The target is coenzyme PQQ synthesis protein D (PqqD) from Eubacteriales, possibly a single domain of it: MDKFARQIIYSNNNVNKFFLSPYIDIEIGDDGIIVERSDDGKFIMLGNHDTSSMLRILRDLREGVTFDELKKKVEIELNEEDALTWIRALYQKGIIE

The starting binder is a nanobody, numbered sequentially along its chain: QVQLQESGGGLVQAGGSLRLSCAASGRTDSISAMGWFRQAPGKEREFVTAIRWSDGSTNYADSVKGRFTISRDNAKNTAYLQMNSLKPEDTAVYYCAGALFVSSSGDFDPDYWGQGTQVTVSS

Folding the sequences together gives this model.
């Protein structure tokens, strides 16, 4: 079973919310937001996008959001299909859980 | 949405050259790296090369180093793959791919895929 698909179902049925990983540190770089994992020292750049809007989404993730809430927030910055792709990528890379 | 369109595939004699193009359209400002994978019949899809969009740094699979060159044109949101000294072993469907994120390890982990273009290298 696809873990991401299962997480979406549980999140929307109020079983689990998506959270920013507790090992993630966030920095602002010249090319976008830098997300660094404190447990292994690796970092990921989140591409070119509106830094202020993406930082707000990441702050909401620290408190927990349902998938539907997260998708709506990301859709404002992107579009429906790219939002799903973006969220899946964050999950697959361990930035959100 | 982001879409990737390959072109330039075809039939070529061993020792020949081909140039592939991959044009990105849609919300392309979210793409941080572009690259190529290939899949020969009955084999798993394998990494060929990638280029980081911000600084142009490149990574190549060992099997293509010195023969293939990836380049980019940021104004056209297009990546190019120049394939020289082609071998029958290079025969595959070549997929353009795009990644939302780049990592410090240099791994290319795509989030968007093109439809693929056939490259056939005859003896």
């Amino acid at each position: 079973m696809d873990k991401f698909a299962r997480q979406i179902i549980y999140s929307n049925n109020n079983v689990n919310k998506f959270f920013l990983s507790p090992y993630i540190d966030i920095e602002i770089g010249d090319d976008g937001i830098i997300v660094e994992r404190s447990d292994d020292g690796k970092f990921i750049m989140l591409g070119n996008h509106d830094t202020s809007s993406m930082l707000r989404i990441l702050r909401d993730l620290r408190e927990g959001v349902t998938f539907d809430e997260l998708k709506k927030k990301v859709e404002i910055e992107l579009n429906e299909e790219d939002a799903l792709t973006w969220i899946r990528a964050l999950y697959q890379k361990g930035i959100i859980e | 949405q982001v879409q990737l369109q390959e072109s330039g595939g075809g039939l070529v004699q061993a020792g020949g050259s081909l140039r592939l193009s991959c044009a990105a359209s849609g919300r392309t400002d979210s793409i941080s790296a572009m690259g190529w994978f290939r899949q020969a019949p009955g084999k798993e899809r394998e990494f060929v090369t990638a280029i980081r969009w911000s600084d142009g740094s490149t990574n190549y699979a060992d099997s293509v180093k010195g023969r293939f060159t990836i380049s980019r044109d940021n104004a056209k949101n297009t990546a190019y793959l120049q394939m020289n000294s082609l071998k029958p072993e290079d025969t595959a469907v070549y997929y353009c791919a795009g990644a939302l994120f780049v990592s410090s390890s240099g791994d290319f982990d795509p989030d968007y895929w093109g439809q693929g273009t056939q490259v056939t290298v005859s003896s």

All structures and binding outcomes here are computed predictions, not laboratory measurements.

What does F101->V + S103->L + Y112->I do in the binder's CDR3?

Result: The candidate ranks worse and cannot be reliably placed on the target. In the starting design, F101 nestles among target I44, L46, W86, A89, L90 and K93, while Y112 hydrogen-bonds to target D82. Valine is smaller and isoleucine lacks a hydroxyl, so either could contribute.

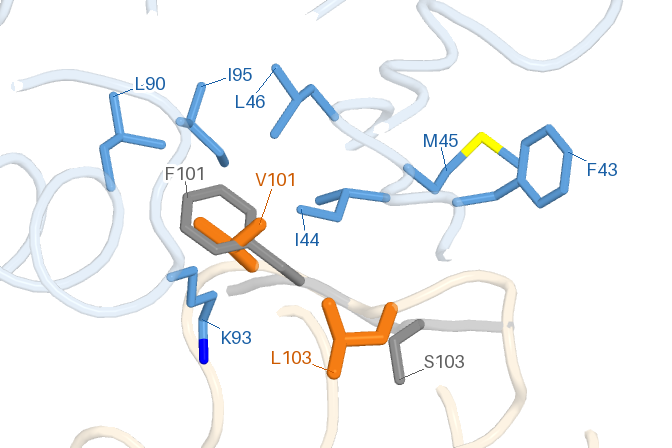
F101->V and S103->L near target F43, I44 and L46, with old side chains gray, new ones orange and target residues blue. Only one of the repeated predictions is pictured each time, with dashes for its possible hydrogen bonds; some don't hold up in repeat predictions, and the text doesn't count them.

How does F101->A + S103->T + S104->T fare?

Result: It ranks far worse, with no dependable binding geometry. Alanine removes the ring from that largely hydrophobic patch, and threonine adds a branch where binder S104 hydrogen-bonds to the backbone of target F43. Their effects cannot be separated.

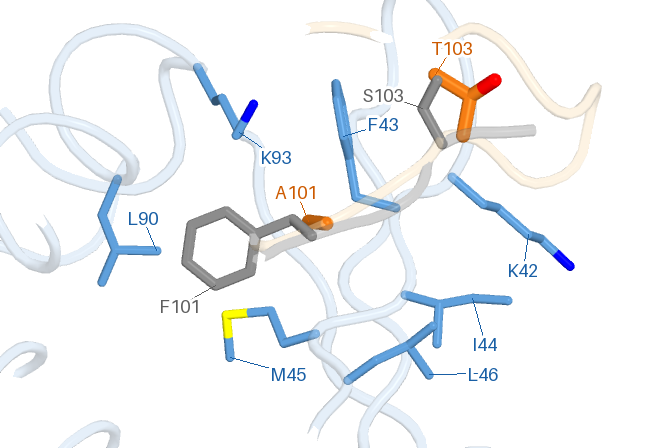
F101->A and S103->T beside target F43, I44 and L46.

What about R52->F in CDR2, in the combination R52->F + F101->I + V102->A?

Result: Predicted affinity falls sharply, and the placement is uncertain. Binder R52 only grazed target M45, whereas V102 paired with its backbone. Alanine could still pair that way, but favors an extended strand less than valine does, one possible cause among these changes.

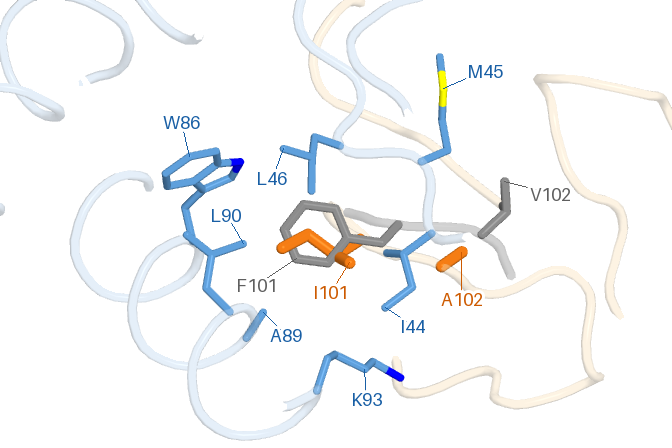
F101->I and V102->A near target M45, L46 and W86.

What happens with S103->R + D111->W + Y112->F?

Result: This candidate ranks far worse and has no trustworthy docked position. Binder S103 and D111 made only glancing contact, so their bulky replacements may not fit. Phenylalanine also lacks the hydroxyl Y112 offered target D82.

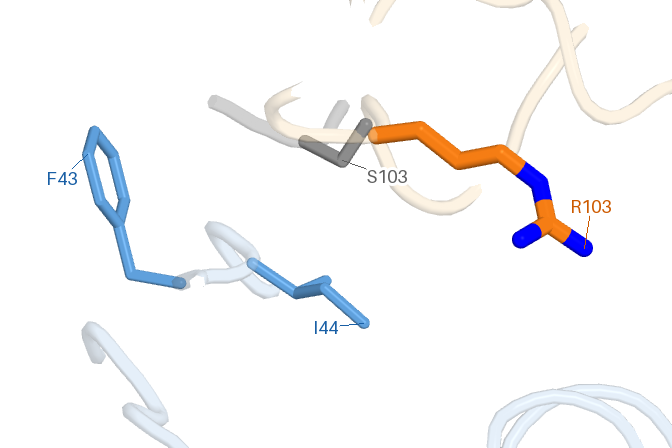
S103->R, overlaid on the earlier design's pose, beside target F43 and I44.

What does S105->D do in CDR3?

Result: Predicted affinity rises, making this the current lead. The serine had no lasting contact, while aspartate forms a salt bridge with target K42, the likely source of the gain. Binder S32 also picks up a hydrogen bond to the backbone of target G47.

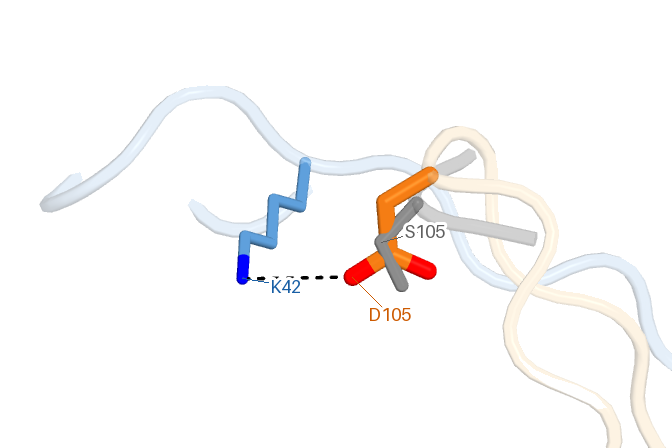
S105->D beside target K42.

How does L100->P + F101->L compare with the current lead?

Result: It ranks far worse, and no reliable complex emerges. Binder L100 rested against target T85 and W86. Proline shortens that reach and constrains the backbone, which may distort the loop, though neither change is isolated here.

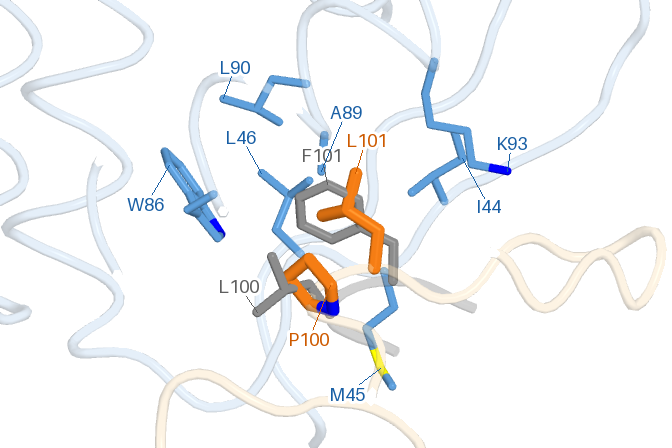
L100->P and F101->L near target L46, W86 and A89.

And D29->F + F101->L + S104->K, spanning CDR1 and CDR3?

Result: Predicted affinity falls steeply, leaving the binding mode unclear. Binder D29 merely brushed target N48, while F101 and S104 were well engaged, the latter with target F43. Without a dependable structure, no single change can be blamed.

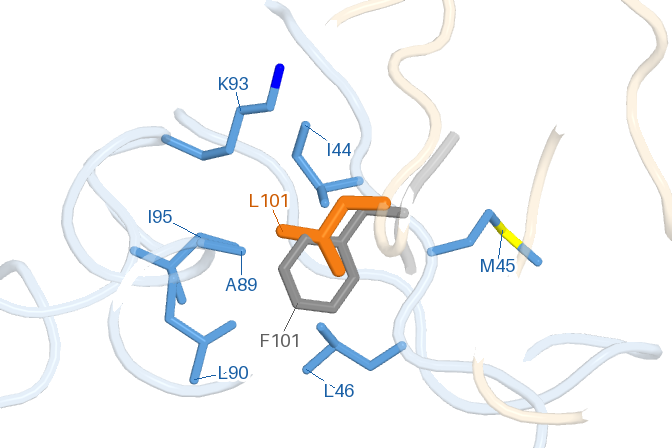
F101->L near target I44, L46 and L90.

Where does F101->Y + V102->K + Y112->V land?

Result: The candidate ranks far worse, and its position on the target is unresolved. It brings a hydroxyl to the hydrophobic patch around target L46, adds a charge beside target M45 and gives up the side-chain bond to target D82. Any of these could be costly.

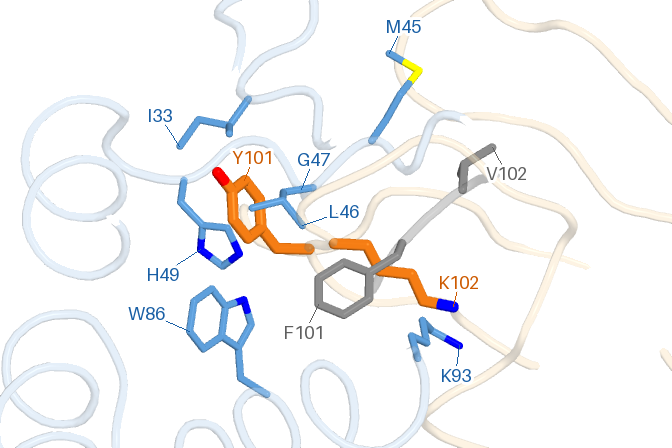
F101->Y and V102->K, overlaid on the earlier design's pose, near target M45, L46 and W86.

What comes of S32->N + A99->E, in CDR1 and CDR3?

Result: It ranks far better and becomes the current lead. Binder A99 had no steady partner, but glutamate forms a salt bridge with target K93, replacing the one from binder D109. Binder F101 gains a backbone hydrogen bond to that lysine while leaving target I44. N32 loses serine's bond to target G47 and only skims the area. The new charge pairing is a plausible explanation, but it is not tested alone.

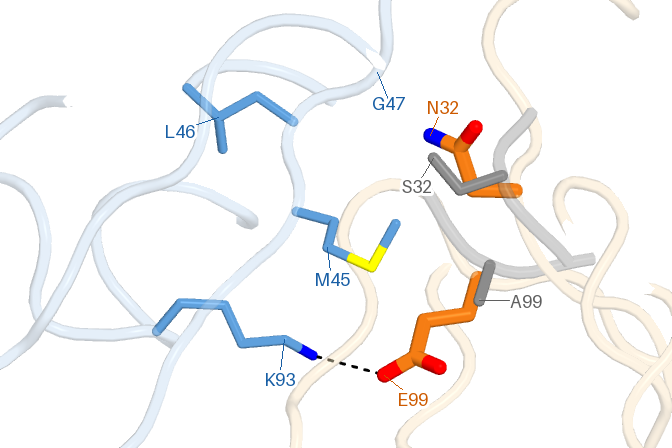
S32->N and A99->E with target M45, L46, G47 and K93.

What follows from D29->F + S54->Y + F101->L, one change in each CDR?

Result: Predicted affinity rises, and all three changes enter the current lead. Binder D29 engaged only target H49. Phenylalanine hydrogen-bonds to it through the backbone and also lies against target D50, M54, V74, E77, L78 and W86, a largely nonpolar surface suited to a ring.

In CDR2, tyrosine extends serine's faint touch on target M45 into contact with D31, F43 and M45. Binder L101 keeps the old phenylalanine's partners except target W86. D29->F and F101->L fared poorly earlier alongside S104->K, so the surrounding sequence appears to matter.

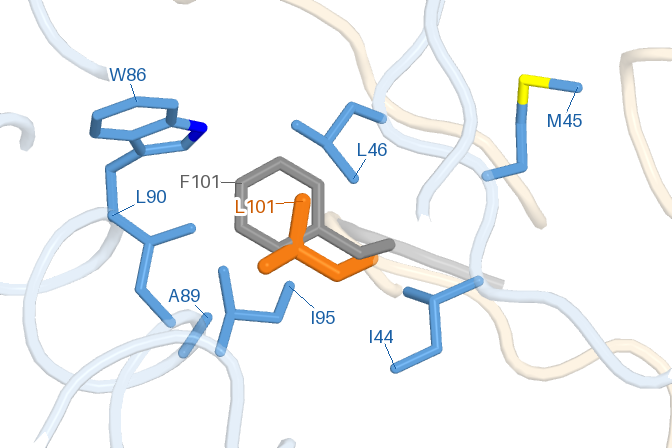
F101->L near target L46, W86, A89 and L90.

How does V102->L, in CDR3, perform alone?

Result: It ranks worse. Both residues pair backbone to backbone with target M45, so the contacts do not explain the drop. Valine's greater preference for an extended strand might.

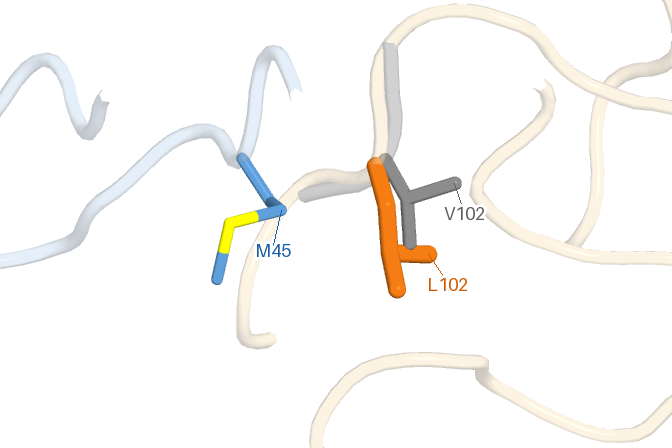
V102->L beside target M45.

What is the effect of F29->L in CDR1?

Result: Predicted affinity falls. Leucine touches target L78, D82 and W86, but loses D50, M54, V74, E77 and the backbone bond to H49. The salt bridge from binder R27 to target E77 also goes. This single change suggests that the site rewards the ring's size and shape as well as its hydrophobicity.

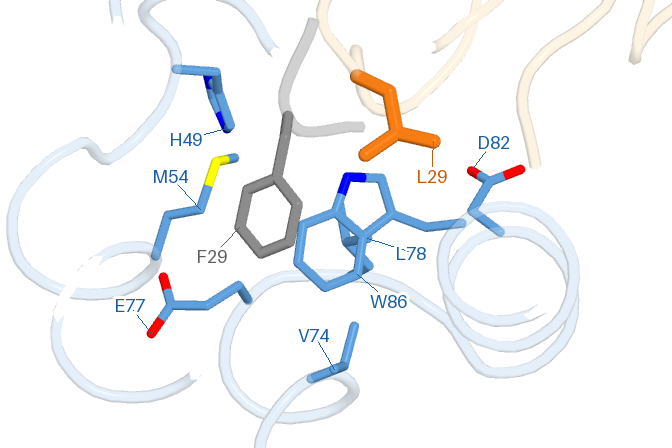
F29->L among target H49, M54, L78 and W86.

What about F29->T + L101->F?

Result: The pair ranks worse than the current lead. Threonine reaches only target H49, and binder R27 again loses its salt bridge to target E77. Binder F101 regains target W86, but that evidently does not offset what is probably an underfilled site at position 29.

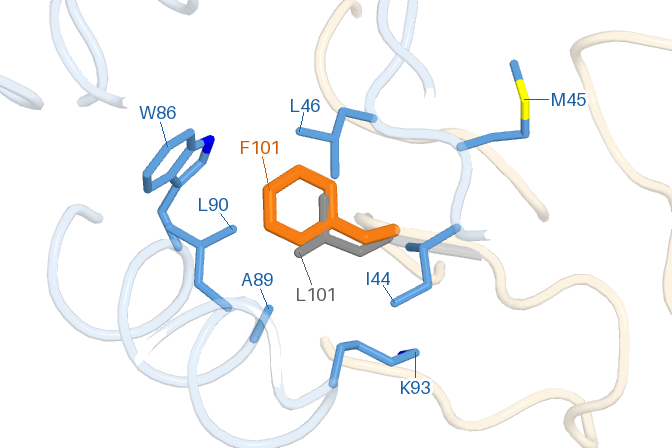
L101->F near target L46, W86 and L90.

How does Y112->N, at the end of CDR3, turn out?

Result: Predicted affinity falls sharply, and the binder can no longer be placed reliably. Tyrosine hydrogen-bonded to target D82 and leaned against T85. Asparagine can hydrogen-bond too, but is shorter and has no ring, so reach and surface contact probably both count. Every other candidate that replaced Y112 also ranked lower.

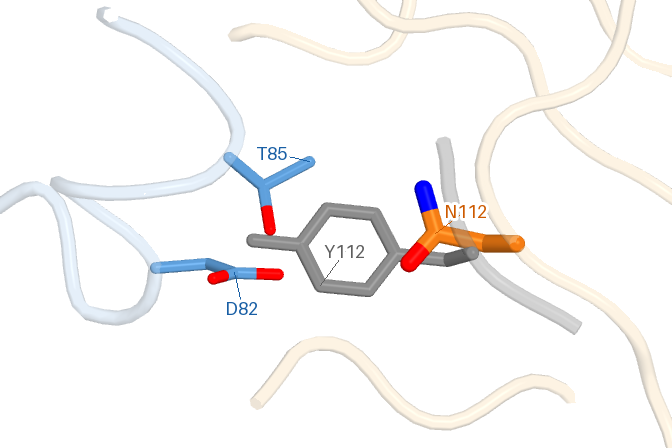
Y112->N beside target D82 and T85.

What does R27->Y + F29->D + L101->W bring?

Result: It ranks far worse. Binder R27 formed salt bridges with target D50 and E77, whereas neutral tyrosine lies against N79 and E80. Binder D29 only grazes target N48 and H49, and neighboring S30 loses its hydrogen bonds to their backbones. Tryptophan keeps leucine's contacts and adds target W86, so the CDR1 losses are the likelier cause.

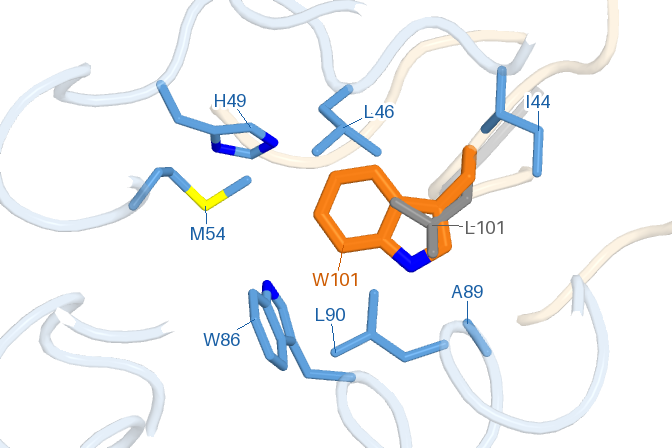
L101->W near target L46, W86 and L90.

And N32->Y by itself, in CDR1?

Result: A large fall in predicted affinity follows. In the current lead, binder N32 hydrogen-bonds to the backbones of target M45 and L46. Tyrosine bonds to the backbone of N48 instead and lies along M45 and G47. Binder F29 also loses its bond to target H49 and its contact with D50, suggesting that the added bulk displaces the loop.

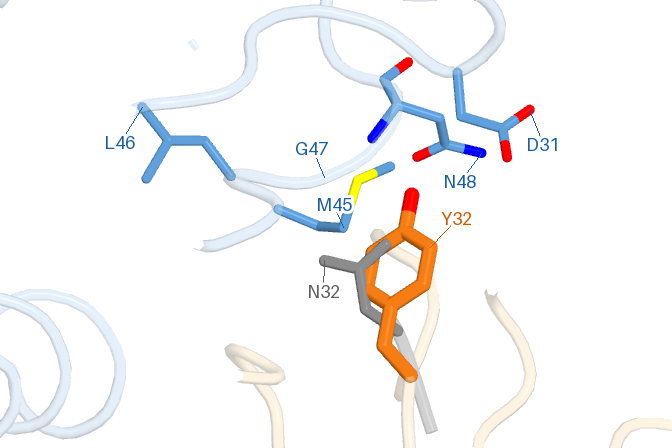
N32->Y beside target M45, L46, G47 and N48.

How does L100->T + S103->G + D111->N in CDR3 compare?

Result: This candidate ranks far worse. Threonine only skims target T85 and W86, where leucine sat firmly. Glycine stays as peripheral as the serine, and N111 settles against target T85. Binder R27 also loses its salt bridge to target E77, and binder F29 its bond to H49. Lost hydrophobic contact and a looser loop may both contribute.

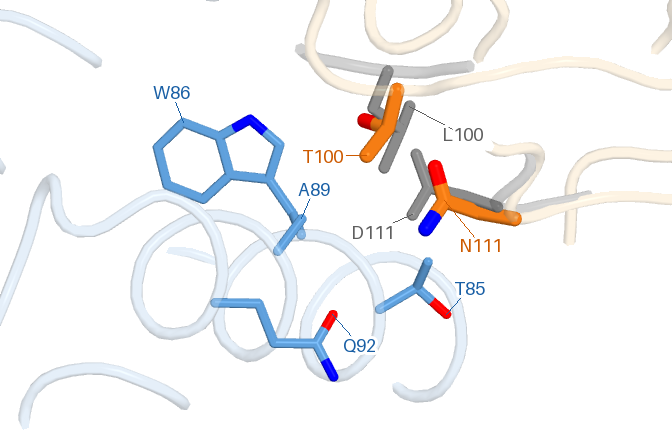
L100->T and D111->N near target T85, W86, A89 and Q92.

What does S104->K do alone in CDR3?

Result: It ranks worse. Lysine keeps the backbone pairing with target F43, but loses serine's additional hydrogen bond and close fit there. Binder S30 also loses its bonds to target N48 and H49. A small hydroxyl side chain seems to suit this spot better than a long, charged one.

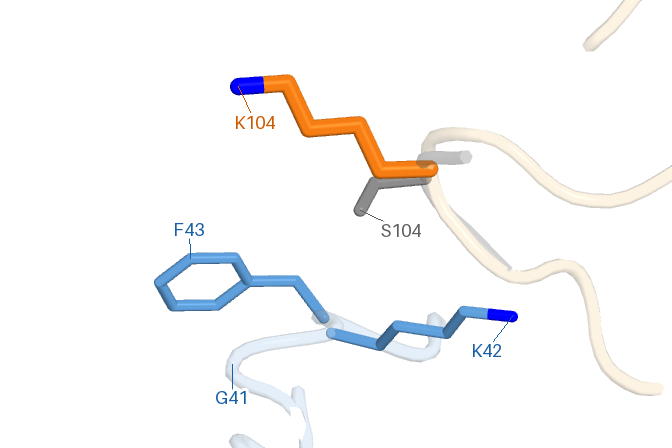
S104->K beside target G41, K42 and F43.

The best design overall carries D29->F + S32->N + S54->Y + A99->E + F101->L + S105->D. It ranks far better than the start, and its interface is predicted with confidence.

Final sequence: QVQLQESGGGLVQAGGSLRLSCAASGRTFSINAMGWFRQAPGKEREFVTAIRWYDGSTNYADSVKGRFTISRDNAKNTAYLQMNSLKPEDTAVYYCAGELLVSSDGDFDPDYWGQGTQVTVSS

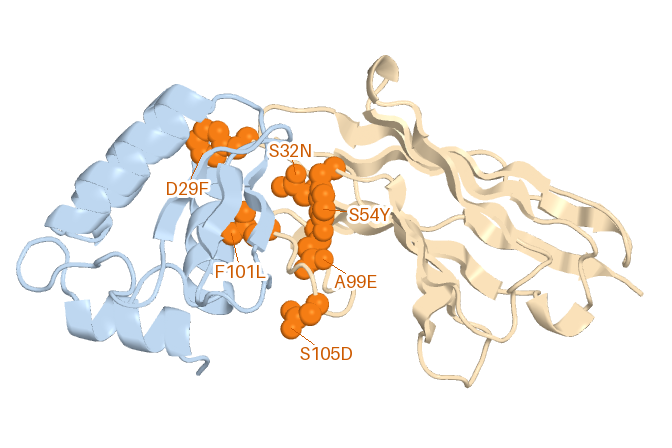
The final complex, with the target pale blue, the binder pale orange and side chains that differ from the start as orange spheres.

So what does this target want from a binder?

The predictions favor hydrophobic contact on two neighboring patches. One takes an aromatic ring at binder position 29, against target M54, V74, L78 and W86. The other takes sizable nonpolar side chains at binder 100 and 101, against target L46, W86, A89 and L90. Leucine and phenylalanine both appear workable at 101.

Along the target strand from F43 to L46, they favor backbone pairing through binder V102 and S104, with a compact polar residue such as asparagine at 32. Binder Y54 covers the same strand, though its own contribution is untested. Tyrosine at binder 112 suits target D82 and T85. Complementary charges complete the interface: binder D105 with target K42, E99 with K93, and R27 with D50 and E77. Of these, only D105 was tested alone.

The predictions argue against shrinking binder positions 29 or 112, putting a bulky ring at 32, or using leucine at 102 or lysine at 104. Replacing R27 or L100 also looks risky, although that evidence comes only from combined changes.